User: What is the target, and where does the binder sit on it?

Target: MAEDRFGGKYKTVQDSYTECTHCVLSSDINGTGRLFGGRMMEMMDQAAGICAMRHCGGPVTTAAVDNLQFKRGASINDIVVAVGHITYVGNKSMEIRVDVYVEDLKSGMRYVMNRAYFTEVATDSQGNPISVPYGLKLETEAQKAEWEGALQRKEMAKQRRKAGY

Starting binder: SLYEGGTWYFARFYITDPETGKEKIYYLLFMPNFKNKEELREALLEELKRAYENGEVDESTYEQMLEQADQRVNIIEAYVEDLED

The predicted pose of the binder on its target:
């Protein structure tokens, strides 16, 4: 007999789905004319944070980022879209997958620029960690696969800590 | 590879400019080796000191980060506890 620690309070992946659109400005560019990596991290963290806040109905903060990769750059006046969706809910933390796309204005197609998995921790108004107030309702096979992927990332993170690097 | 698939620990700091009162967010990413909360705290403090000594943050920013350090440690520990649970 399984106990439901969320008391039947669940949200869907779509309930917190987040898309943040940004036009690359000169202030976003490093000396090579490319989107500055720190600025990219801010865009991703913003999308992850908003997504997690929507799931919790309250504040969160980022504790970790997994599988951070930079596949493509972006240039001034490119349209960059950061998309966040929740993949997993733990006790006090949630995992948000963030995909960053650059949008080709001629074709209207989006090309993957970055992907990373953010762990957001639910907090009270004082910034103290609290239990996530809602579980995650998995509605599709793809969402179930995303949950299993999150478990794999967590197991690998645990093993890296045991090995010391 | 582990380098490309590794975990970066993340600390977000809220910094107030003492002259304007405007708030900024600073991000610290690092990959510490730690067995317990105290070792994590020491690793975080070391990264903050390095950022200050390298000129990446000024003294006011560094001091505000130090004031927030224990809270950031608690956030990362909540994640670590979920990993091990």
């Amino acid at each position: 007999m399984a106990e439901d620690r969320f008391g039947g309070k669940y949200k869907t992946v779509q309930d917190s789905y987040t898309e943040c659109t940004h036009c690359v400005l000169s202030s976003d560019i490093n000396g090579t004319g490319r989107l500055f990596g720190g600025r990219m991290m801010e865009m991703m963290d913003q999308a992850a944070g908003i997504c997690a806040m929507r799931h919790c109905g309250g504040p969160v903060t980022t504790a970790a980022v997994d599988n951070l990769q930079f596949k493509r750059g972006a240039s001034i006046n490119d349209i960059v879209v950061a998309v966040g969706h929740i993949t997993y809910v733990g006790n006090k933390s949630m995992e948000i997958r963030v995909d960053v796309y650059v949008e080709d204005l001629k074709s209207g197609m989006r090309y993957v620029m970055n992907r990373a998995y953010f762990t957001e921790v639910a907090t009270d108004s004082q910034g103290n960690p609290i239990s996530v107030p809602y579980g995650l309702k998995l509605e599709t096979e793809a969402q179930k696969a995303e949950w299993e992927g999150a478990l794999q990332r967590k197991e690998m993170a645990k093993q890296r800590r045991k090995a010391g690097y | 590879s582990l380098y490309e698939g590794g975990t970066w620990y993340f600390a977000r700091f809220y910094i107030t400019d003492p002259e304007t009162g405007k708030e900024k967010i600073y991000y610290l990413l690092f990959m510490p080796n730690f067995k317990n909360k105290e070792e994590l705290r020491e690793a975080l403090l070391e990264e903050l000191k390095r950022a200050y000594e390298n000129g990446e943050v000024d003294e006011s920013t560094y001091e505000q980060m130090l004031e927030q350090a224990d809270q950031r440690v608690n956030i990362i520990e909540a994640y670590v506890e979920d990993l091990e649970d």

Model: The target is an acyl-CoA thioesterase from Lachnospiraceae. Its site includes an exposed strand, Thr61 to Leu68, a helix bearing Met41, Glu42 and Asp45, the loop around Asn91, and the C-terminal helix and tail. The 85-residue minibinder pairs its first strand with the exposed one and lays its second helix alongside. All structures and binding outcomes here come from computation, not measurement.

User: If we swap in Y3R/D82P, does the binder hold on any differently?

Model: Yes, it is predicted to lose much of its hold. Binder Tyr3, in a loop, has no steady contact, but Asp82 in the second helix hydrogen-bonds to the backbone of target Asn91, Lys92 and Ser93. Proline cannot mimic that and tends to disrupt helices. This is only a likely cause, as the variant cannot be placed reliably.

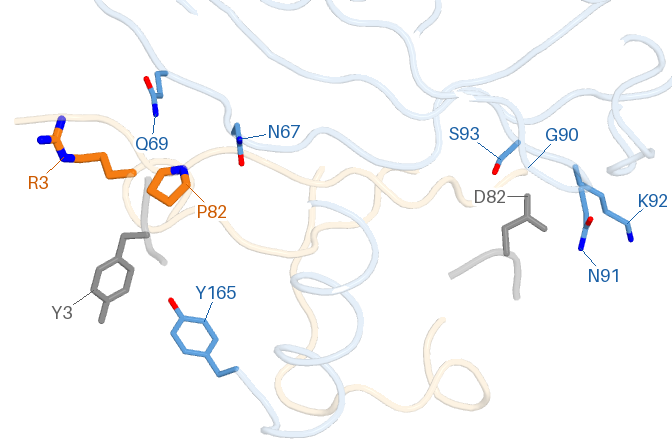
Y3R/D82P overlaid on the earlier pose near target Gln69 and Asn91, with old side chains gray, new ones orange and target residues blue. Dashes in these pictures mark polar contacts in a single prediction; the discussion ignores those that don't recur across predictions.

User: Give a verdict on Y27F/Y79T: tighter, looser or the same?

Model: Looser, by prediction. On the binder's second strand, Phe27 keeps target Glu42 but lacks the hydroxyl that bonds to Asp45. In its second helix, Thr79 keeps target Thr119 but leaves Ala63 and Ala64. The pose also shifts, and neither replacement can be blamed alone.

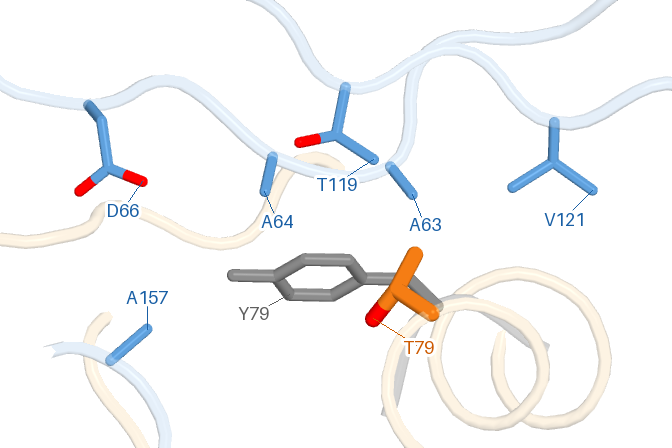
Y79T beside target Ala63, Ala64 and Thr119.

User: Might Y79S alone bind more poorly?

Model: No, predicted binding is similar. Serine only grazes the target where tyrosine packs, but binder Tyr9 and Arg72 gain hydrogen bonds that may compensate. The starting design remains the best so far.

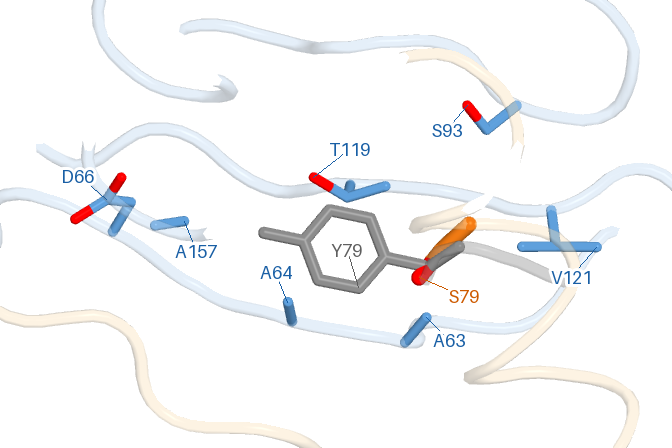
Y79S beside target Ala63, Ser93 and Thr119.

User: Is F10M a gain, a loss or neutral for binding?

Model: A predicted gain, and it carries forward. This first-strand residue keeps its backbone bond to target Ala63 and still rests against Met41 and Thr62, while giving up packing against Asp45 and Ala63 through Val65. Flexible methionine may fit more comfortably than a rigid ring, though the contacts alone do not explain the gain.

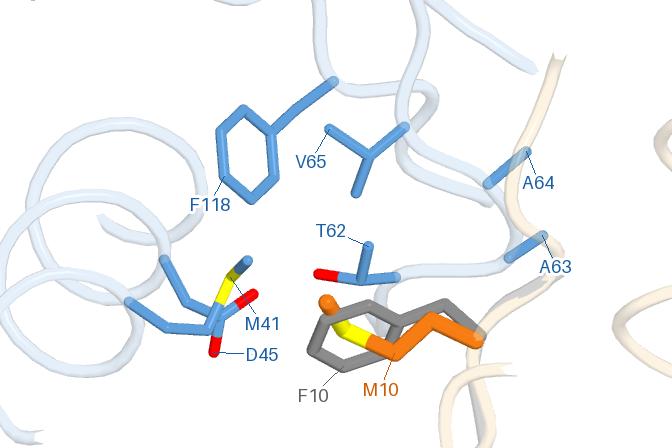
F10M among target Met41, Thr62 and Ala63.

User: Does swapping in I25P change the hold?

Model: Not really; the prediction is much as before. Binder Ile25, on the second strand, has no lasting contact, and proline merely brushes target Glu42. It is not kept.

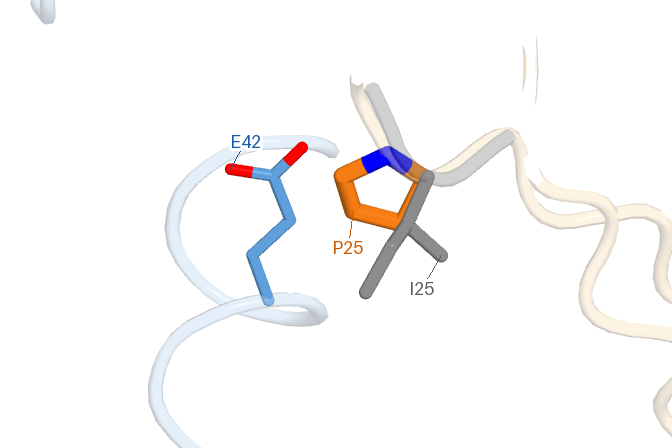
I25P near target Glu42.

User: What is the verdict on G6D/I75M?

Model: Much looser, as modelled. On the binder's first strand, Asp6 gains a backbone bond to target Asn67 and a salt bridge to Arg160. In its second helix, Met75 leaves target Ala63 and Val121 for Thr123, Gly127 and Asn128. Losing isoleucine's compact fit or glycine's flexibility could outweigh the new bonds; this step cannot separate them.

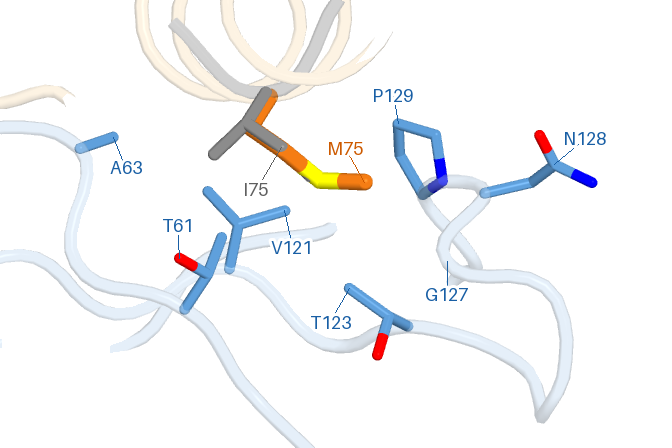
I75M among target Thr61, Val121 and Pro129.

User: Might L28K/D82Q be expected to bind more poorly?

Model: Yes, poorer binding is expected. The binder's second-strand position 28 loses its contact with target Leu35. Binder Gln82 still bonds to the target's Asn91 loop but misses the Ser93 backbone. A short, charged aspartate may suit those backbone groups better, although the lost leucine could also matter.

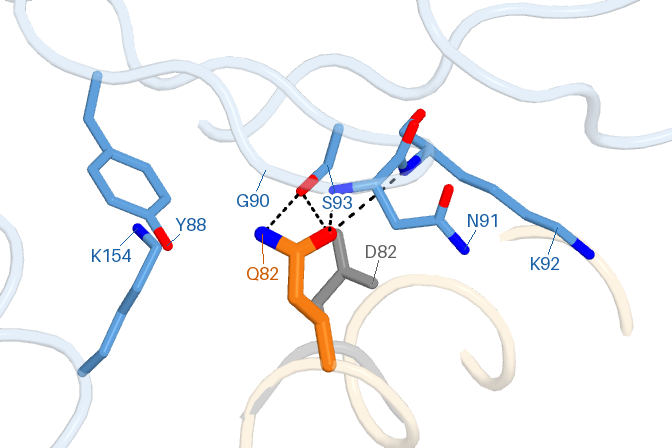
D82Q beside target Asn91, Lys92 and Ser93.

User: Label Y27R/N33K as gain, loss or neutral.

Model: A computed gain, and both join Met10 in the best design so far. Binder Arg27 trades tyrosine's hydrogen bonds to target Phe36 and Asp45 for salt bridges with Glu42 and Asp45. In a binder loop, Asn33 only skims target Gly164, whereas Lys33 lies against Tyr165. A positive charge suits the acidic patch, but either replacement may contribute.

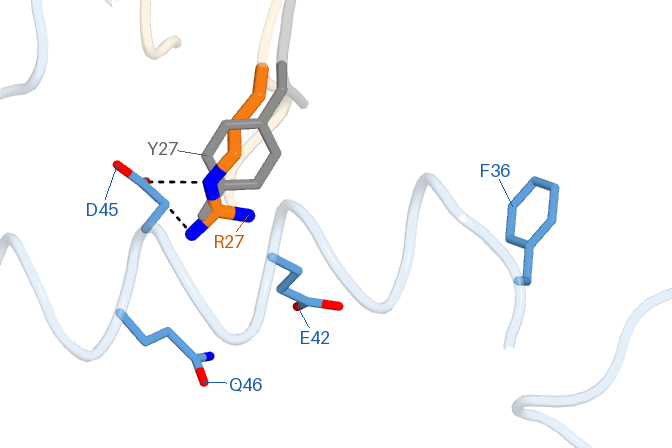
Y27R facing target Glu42 and Asp45.

User: With M31F/D82R, does the binder hold on differently?

Model: Yes, its predicted hold is far weaker. Binder loop position 31 has no steady contact either way. Binder Arg82 retains a backbone bond to target Lys154 but loses every bond to Asn91, Lys92 and Ser93. Backbone NH groups need an acceptor, which arginine's side chain lacks, making this the likelier cause.

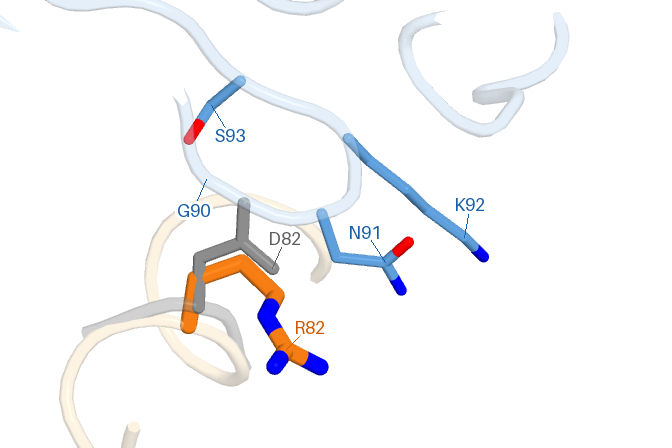
D82R near target Asn91, Lys92 and Ser93.

User: Is G5A/N74E tighter, looser or the same?

Model: The same, by prediction, so neither is kept. Binder loop position 5 goes from grazing target Leu68 to grazing Asn67, and helical position 74 leans on target Pro129 with either side chain.

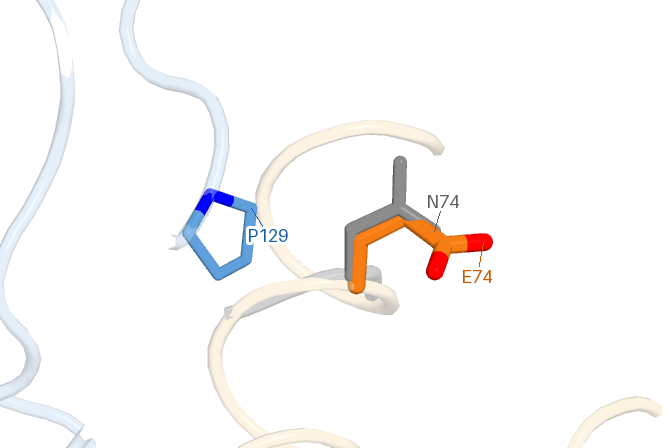
N74E beside target Pro129.

User: Might G6R/R12G weaken binding?

Model: No, similar binding is expected, and neither carries forward. On the binder's first strand, position 6 stays marginal, while Gly12 gives up arginine's salt bridge to target Asp45 and its packing against Thr61 and Thr62. That bridge seems dispensable, perhaps because binder Arg27 already engages the same acid.

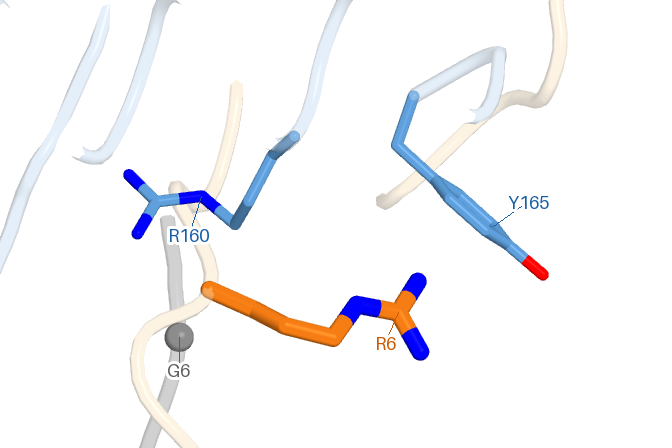
G6R near target Arg160 and Tyr165.

User: How would you label Y3D/R12I?

Model: Neutral in the predictions, and not retained. Binder position 3 moves from target Leu68 to Gln69. Binder Ile12 touches target Thr62 without the salt bridge, again suggesting that this charge is optional.

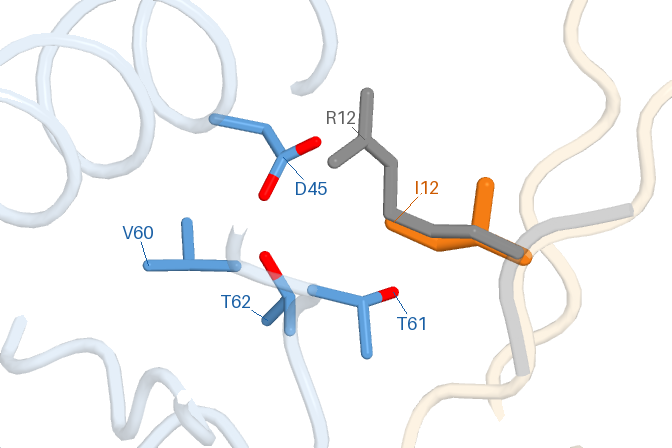
R12I near target Asp45, Thr61 and Thr62.

User: If we swap in E4V/K33R, does the hold change?

Model: Not really, as computed, so the best design so far stands. Binder loop position 4 remains at the fringe, near target Leu68. Binder Arg33 lies against target Tyr165 as lysine does and adds Gly164, so either long, basic side chain appears acceptable.

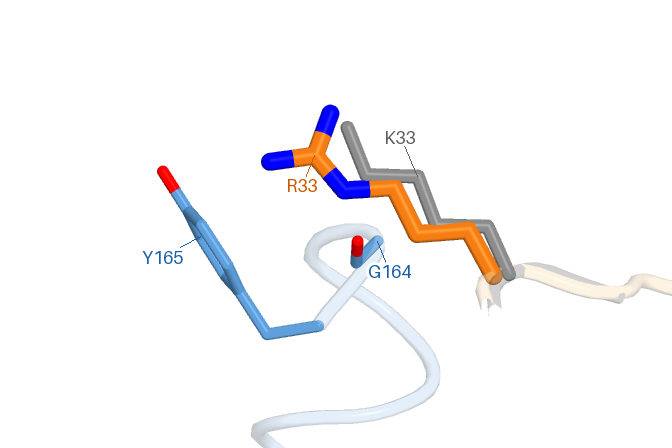
K33R beside target Gly164 and Tyr165.

User: Your verdict on R12V/L83V?

Model: Far looser, by prediction, with no dependable pose to inspect. Leu83 in the binder's second helix nestles against target Lys154, Ala157 and Lys158; valine is shorter and less suited to helices. Since binder position 12 tolerates glycine and isoleucine, suspicion falls on L83V, though it is not tested alone.

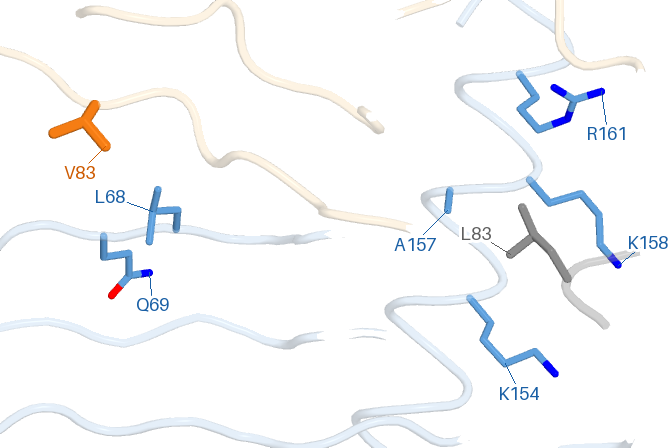
L83V overlaid on the earlier pose near target Lys154, Ala157 and Lys158.

User: Might M10F/R27Y bind more poorly?

Model: Yes, weaker binding is predicted on restoring these starting residues. Binder Phe10 adds packing against target Ala63 and Val65, while binder Tyr27 touches target Glu42 and Asp45 without salt bridges. This agrees with the earlier steps but does not apportion the loss.

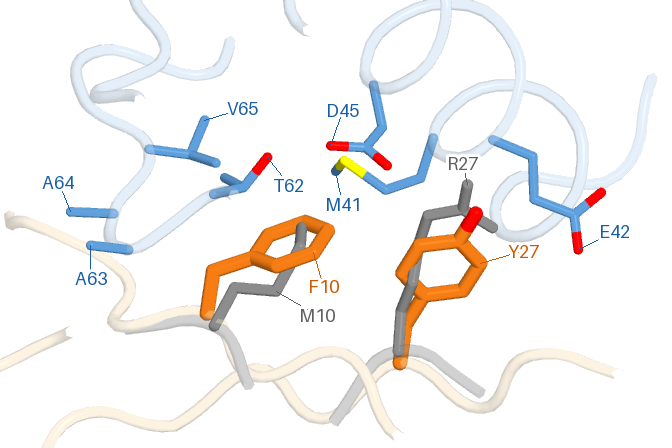
M10F/R27Y near target Met41, Glu42 and Asp45.

User: Is R12P/Y14L a gain, a loss or neutral?

Model: A predicted gain, and both carry forward. On the binder's first strand, Pro12 drops the bridge to target Asp45 and only skims Thr61 and Thr62, while Leu14 loses tyrosine's faint contacts. These local changes do not explain the result. Elsewhere, binder Tyr9 gains packing and a hydrogen bond with target Tyr165, so the strand may settle differently.

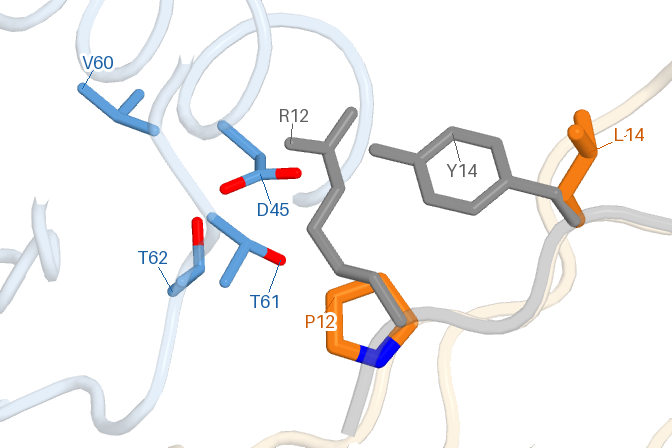
R12P/Y14L near target Asp45, Val60, Thr61 and Thr62.

User: Does T7Q/Y9M make the binder hold on any differently?

Model: Not really; expected binding is similar, and neither is kept. On the binder's first strand, Gln7 hydrogen-bonds to target Asp66 instead of Arg160 and adds packing, while Met9 loses the contacts with target Tyr165. The changes may offset each other.

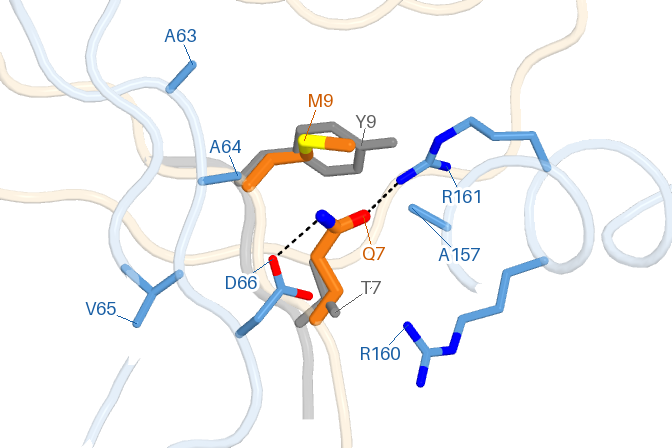
T7Q/Y9M near target Ala64, Asp66 and Arg160.

User: Which design is best overall?

Model: The one carrying F10M/R12P/Y14L/Y27R/N33K. It is predicted to bind far better than the start, with a confidently modelled interface.

Final binder: SLYEGGTWYMAPFLITDPETGKEKIYRLLFMPKFKNKEELREALLEELKRAYENGEVDESTYEQMLEQADQRVNIIEAYVEDLED

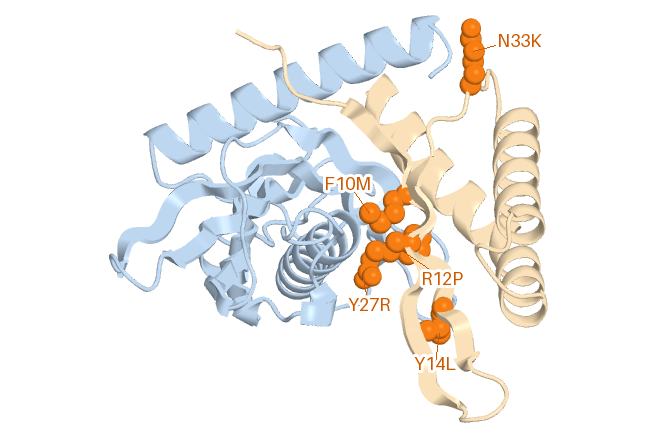
The final complex, with the target pale blue, the binder pale orange and side chains that differ from the start as orange spheres.

User: What does this target want from a binder?

Model: The predictions favor a strand whose backbone, at binder Gly6, Trp8 and Met10, pairs with target Asn67, Val65 and Ala63. Methionine is preferred to phenylalanine at position 10, the only gain traced to a single replacement. Two pairs are also favored: binder Arg27 against the target's acidic helix with Lys33 against its tail, and binder Pro12 with Leu14, whose benefit appears indirect.

In the binder's second helix, the predictions favor hydrophobic Ile75 against target Ala63 and Val121, a short acceptor, Asp82, at the target's Asn91 loop, and Leu83 against its C-terminal helix. Binder positions 12, 25, 74 and 79 show some tolerance for change.

The predictions argue against proline, glutamine or arginine at binder position 82, valine at 83, and the pairs G6D/I75M and Y27F/Y79T. All these warnings come from paired replacements, so individual blame remains an inference.